The starting design was a 77-residue helical minibinder, modelled against a HipA N-terminal domain-containing protein from Pseudomonadota.

Target sequence: MGTLRVWMNGVEVALWDDVRNGSSRLSYVSQWVSSPQSRPLSLSLPLLPEGESHRGNVVNDYFDNLLPDNVTIRNRIRDRFATRSSDTFDLLEAIGRDCVGAVQLLPPAHPPGDVQQIPAV

Starting binder sequence: SREELVKRFEELLKELNERYLKREGSPPFKGVDVEEFLKRVESKEELEDVAIMMSIHPGADGEEAFKLMDEIWEELQ

Binder helices 3 and 4 lay across a helical patch of the target. The binder's Ile52, Ile56 and Phe66 met a hydrophobic surface including target Ile73, Ile77 and Ile95, while its Glu48 and Asp70 formed salt bridges with target Arg76, and its Asp49 with target Arg80. Helix 1 and the following loop reached target Val100, Gly101 and Ile118. All structures and effects on binding described here were computed, not measured.

## Variant 1: E63L

With E63L, computed binding rose sharply over the starting design. In binder helix 4, Glu63 had hydrogen-bonded to target Asn70. Leucine gave up that bond but stayed against Asn70 and also reached target Thr72 and Ile73, suggesting that this patch favored nonpolar packing. The binder shifted, its loop after helix 1 trading several contacts for one with target Val121. This variant became the current lead.

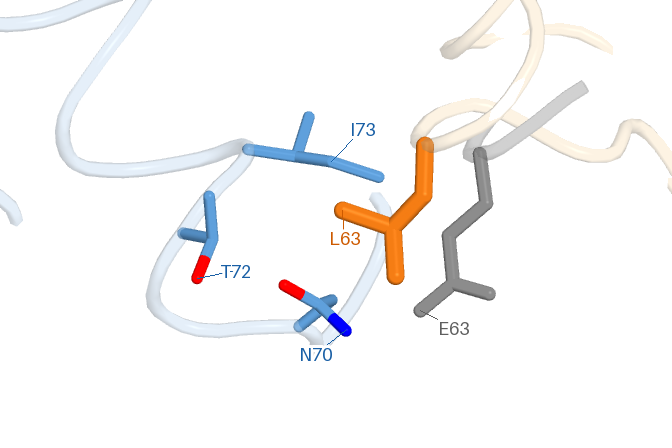
E63L beside target Asn70, Thr72 and Ile73, with the old side chain in gray, the new one in orange and target residues in blue. Here and below, any dashes link polar atoms that lie close in one sampled model; only those that persist from model to model count as bonds in the text.

## Variant 2: I56K

The I56K variant was expected to be a weaker binder than the current lead and was set aside. Ile56, in binder helix 3, had grazed target Leu66, Pro68, Ile95 and Val100. In a shifted pose, lysine lay against target Ile95 and Asp98 and hydrogen-bonded to the Ile95 backbone, which probably did not repay the cost of placing a charge in largely nonpolar surroundings.

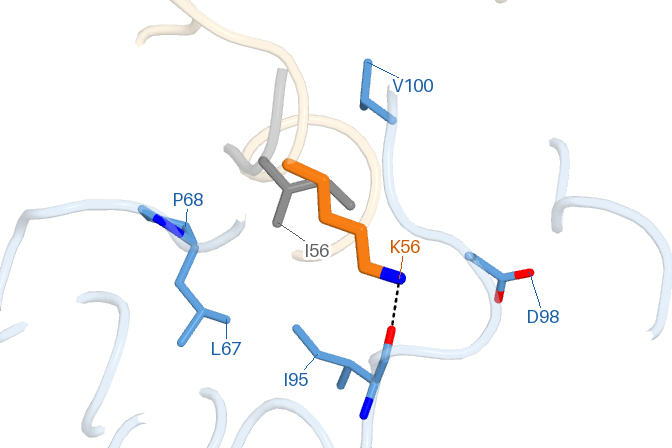
I56K with target Leu67, Pro68, Ile95, Asp98 and Val100.

## Variant 3: I52L+L63K

Computed binding fell steeply with I52L+L63K. Binder Ile52 had rested on target Ile77 and Arg80, and binder Leu63 on target Asn70, Thr72 and Ile73, but the variant could not be placed reliably. A charge at 63 may have spoiled nonpolar packing, although the altered branching at 52 could also have contributed.

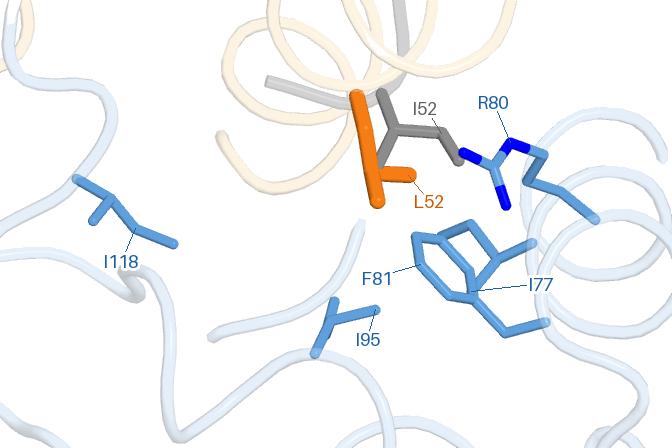
I52L with target Ile77, Arg80, Phe81, Ile95 and Ile118.

## Variant 4: V32I

V32I left computed binding about the same and was not kept. Binder Val32, in a loop, had touched target Val121, whereas isoleucine found no consistent partner. The pose moved and binder Phe37 also lost Val121, so these contacts appeared to matter little.

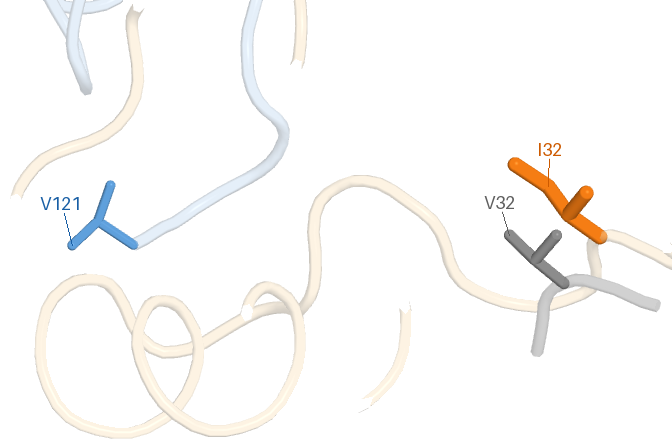
V32I with target Val121.

## Variant 5: E45F+F66Y

E45F+F66Y was expected to be a much weaker binder. Glu45 in binder helix 3 had lain against target Arg80, and Phe66 in helix 4 against target Ile73 and Arg76. No dependable pose emerged, so the cause could have been the loss of an acid near arginine, the added hydroxyl at 66, or both.

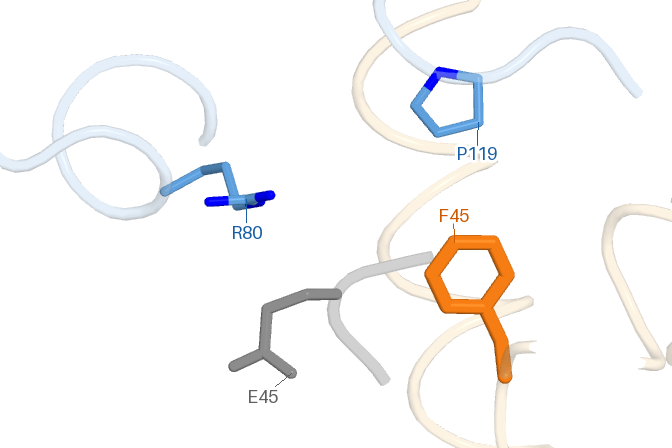
E45F with target Arg80 and Pro119, the variant superimposed on the earlier design's pose.

## Variant 6: E45W+F66Q

At the same positions, E45W+F66Q sent computed binding far down and left the binder's placement uncertain. Tryptophan put bulk where an acid had adjoined target Arg80, while glutamine removed the ring that had covered target Ile73 and Arg76. Either change might have been responsible.

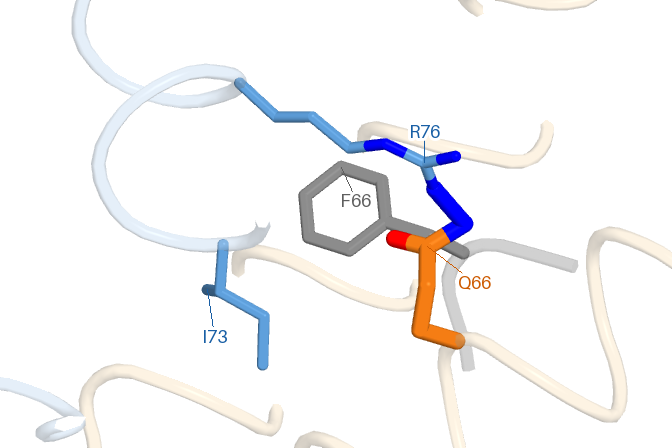
F66Q with target Ile73 and Arg76.

## Variant 7: V34P+I56L

Computed binding went up with V34P+I56L. Position 34, in binder helix 2, had no stable target contact before or after. Leu56 settled against target Ile95 and Val100, which isoleucine had only brushed. A better nonpolar fit was a plausible explanation, though proline might also have helped by stiffening the backbone. Both changes were carried into the current lead.

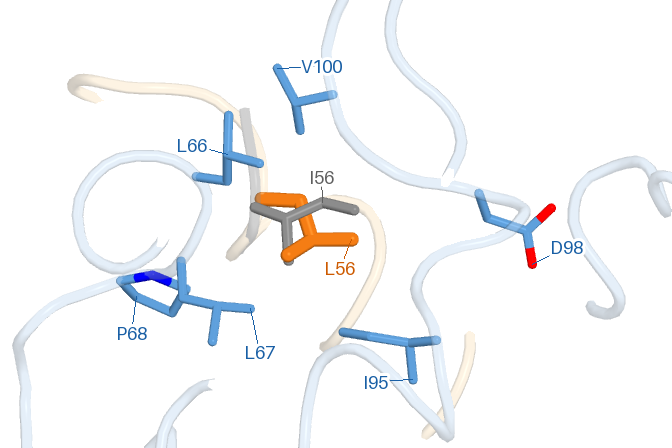
I56L with target Leu66, Leu67, Pro68, Ile95, Asp98 and Val100.

## Variant 8: L56Y

L56Y lowered computed binding. Tyrosine retained leucine's contacts with target Ile95 and Val100 and added Asp98, while binder Phe29 lost target Val121. The larger, more polar ring perhaps fitted less well despite its longer reach.

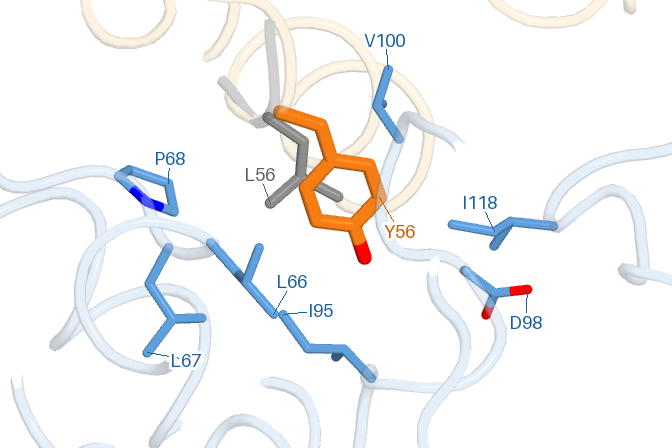
L56Y with target Leu66, Leu67, Pro68, Ile95, Asp98, Val100 and Ile118.

## Variant 9: L63A

A weaker binder was expected from L63A. Where binder Leu63 had covered target Asn70, Thr72 and Ile73, alanine only skimmed Asn70 and Ile73. The position therefore seemed to need nonpolar bulk as well as the absence of a charge.

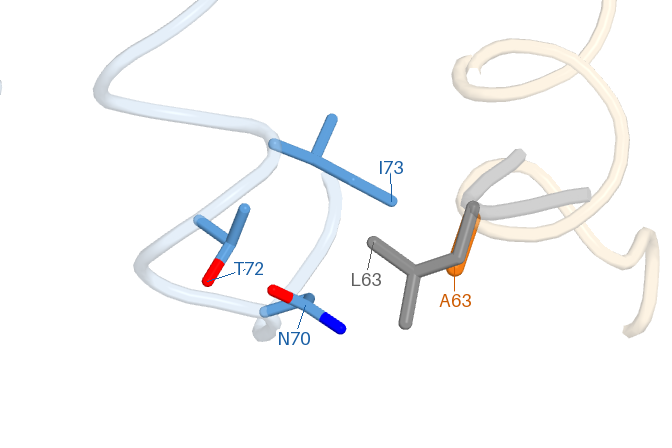
L63A with target Asn70, Thr72 and Ile73.

## Variant 10: F37Y

F37Y made no appreciable difference to computed binding, and the current lead stood. Neither ring at this site in binder helix 2 engaged the target consistently, which probably explained why the hydroxyl was tolerated.

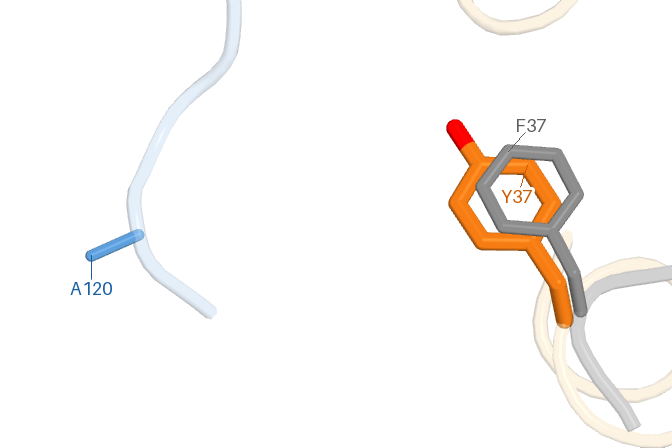
F37Y with target Ala120.

## Variant 11: P58A

With P58A, computed binding went down. Pro58, in the binder loop between helices 3 and 4, had only a glancing contact with target Val100, and alanine had no persistent one. So small a difference hardly explained the result; proline may instead have held the loop in shape.

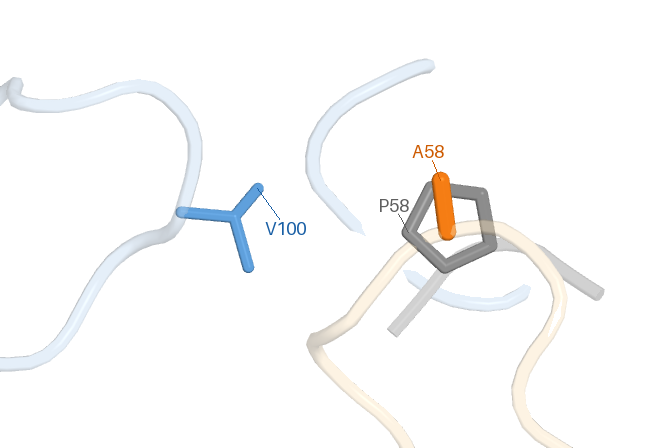
P58A with target Val100.

## Variant 12: L56A+D70N

L56A+D70N was expected to be a far weaker binder. In the current lead, Leu56 contacted target Ile95 and Val100, and Asp70 in helix 4 paired with target Arg76. The variant, which had no trustworthy pose, gave up both nonpolar bulk and a negative charge, and their effects could not be separated.

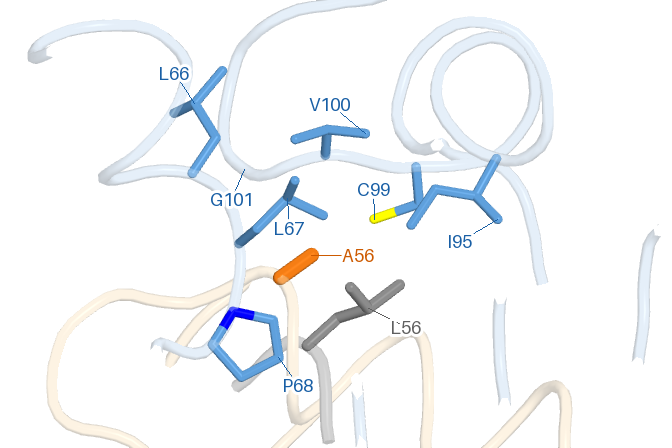
L56A with target Leu66, Leu67, Pro68, Ile95, Cys99, Val100 and Gly101.

## Variant 13: G62Q+D70Y

A large drop in computed binding followed G62Q+D70Y. Gly62 in binder helix 4 had been just within reach of target Ile73, so glutamine may have crowded the interface, while tyrosine at 70 could not form a salt bridge with target Arg76. The modelled placement was too uncertain to confirm either explanation.

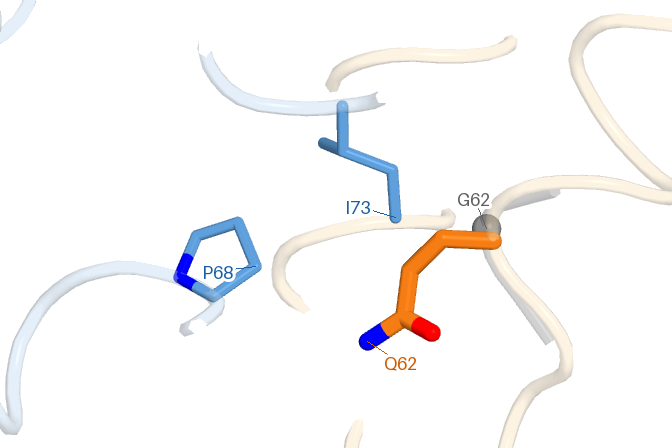
G62Q with target Pro68 and Ile73, the variant overlaid on the earlier design's pose.

## Variant 14: Y20F

Computed binding held steady with Y20F, which was not adopted. Tyr20 in binder helix 1 had scarcely met target Ile118, and phenylalanine made no lasting contact. The hydroxyl appeared dispensable in this design.

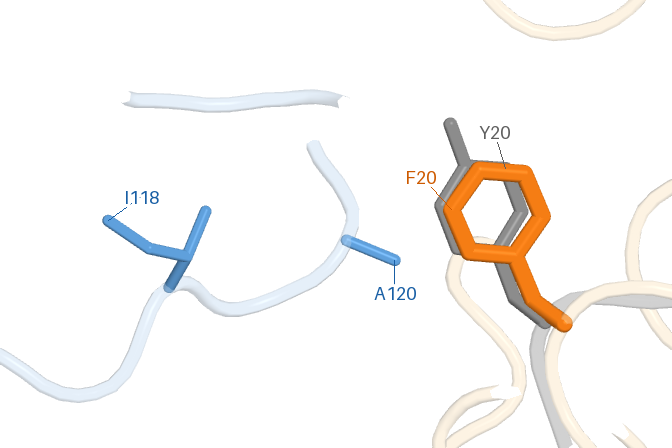
Y20F with target Ile118 and Ala120.

## Variant 15: R23K+E24D

R23K+E24D was expected to bind about as well as the current lead, which was retained. At the end of binder helix 1, Arg23 had lain on target Val100 and Gly101, whereas lysine met Gln104. Binder Asp24 lost glutamate's faint contacts with target Cys99 to Gly101, while binder Asp49 gained target Ile118 and Ala120. These charge-preserving changes seemed to exchange contacts of similar worth.

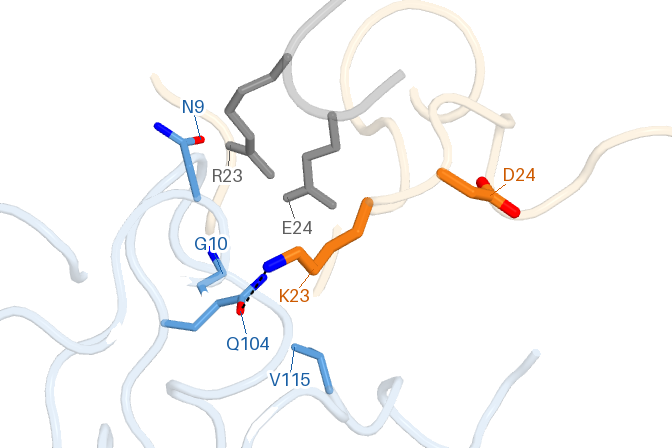
R23K+E24D with target Asn9, Gly10, Gln104 and Val115, the old binder superimposed on the new pose.

## Variant 16: D70Q

D70Q alone drove computed binding far down. Binder Asp70 had formed a salt bridge with target Arg76, and with neutral, longer glutamine no reliable pose was found. This pointed to the charge pair as an anchor, and its loss could also have accounted for the earlier variants containing D70N and D70Y.

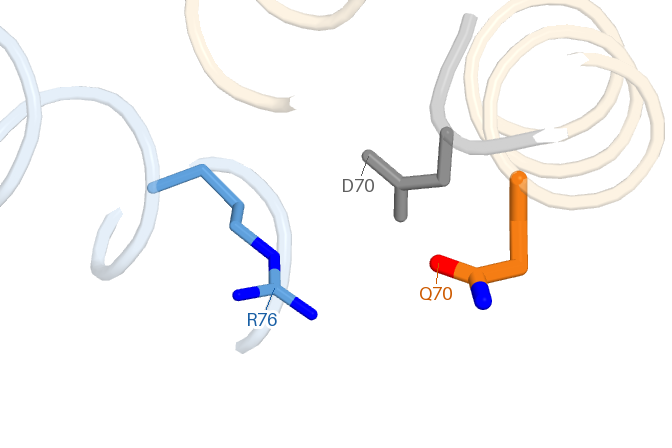
D70Q with target Arg76.

## Variant 17: M53L

The M53L variant was expected to be a stronger binder and became the current lead. Met53 in binder helix 3 had contacted target Ile118; leucine lay against target Asp98 instead, and binder Leu56 also gained Asp98. The shorter, less flexible side chain may have seated the helix more snugly there.

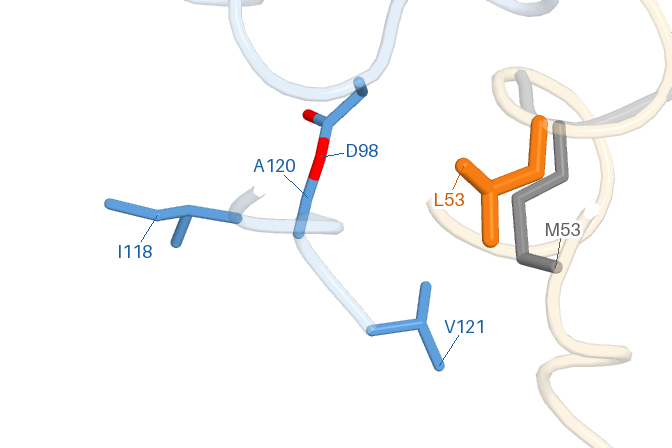
M53L with target Asp98, Ile118, Ala120 and Val121.

## Variant 18: H57Y

Computed binding declined with H57Y. Both histidine and tyrosine, in the loop after binder helix 3, touched target Val100, but binder Leu53 lost target Asp98. The larger ring possibly disturbed the seating of the neighboring helix, and the change was dropped.

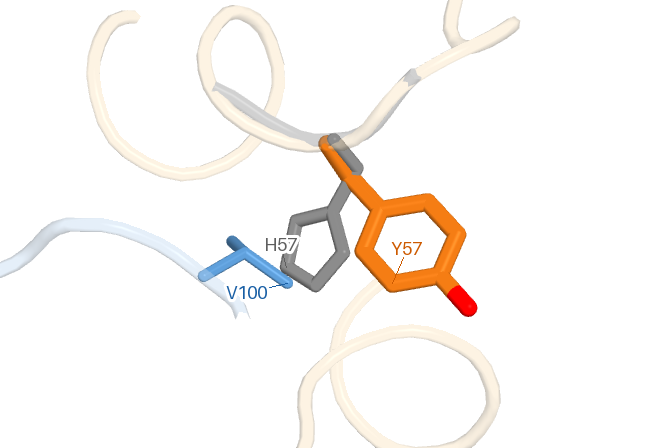
H57Y with target Val100.

## The final design and the target's preferences

The best design was variant 17, which carried V34P+M53L+I56L+E63L. It was expected to be a much stronger binder than the starting design, and its interface was predicted with confidence.

Final binder sequence: SREELVKRFEELLKELNERYLKREGSPPFKGVDPEEFLKRVESKEELEDVAILMSLHPGADGLEAFKLMDEIWEELQ

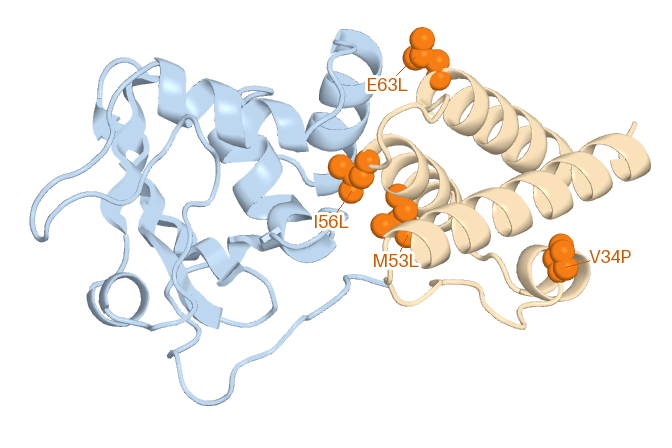
The final complex, with the target in pale blue, the binder in pale orange and side chains that differ from the start as orange spheres.

The predictions favored an interface carried by binder helices 3 and 4, with acids facing the target's arginines. The evidence was clearest for binder Asp70 opposite target Arg76. Binder Glu48 and Asp49 paired with target Arg76 and Arg80, respectively, but were never varied.

Beside these charges, the predictions favored medium-sized aliphatic side chains: leucine at binder position 63 against target Asn70, Thr72 and Ile73, at 53 against Asp98, and at 56 against Ile95 and Asp98, although Leu56 arrived together with Pro34. Binder Ile52 and Phe66 completed the nonpolar face and, like Glu45, were changed only in pairs, leaving their individual importance unresolved. In the binder's connecting loop, His57 and Pro58 were preferred to the replacements tried.

The predictions argued against neutralizing binder position 70, placing a charged or very small residue at 63, and putting lysine or tyrosine at 56. Conservative changes at binder positions 20, 23, 24, 32 and 37, outside the main contact helices, offered no computed gain.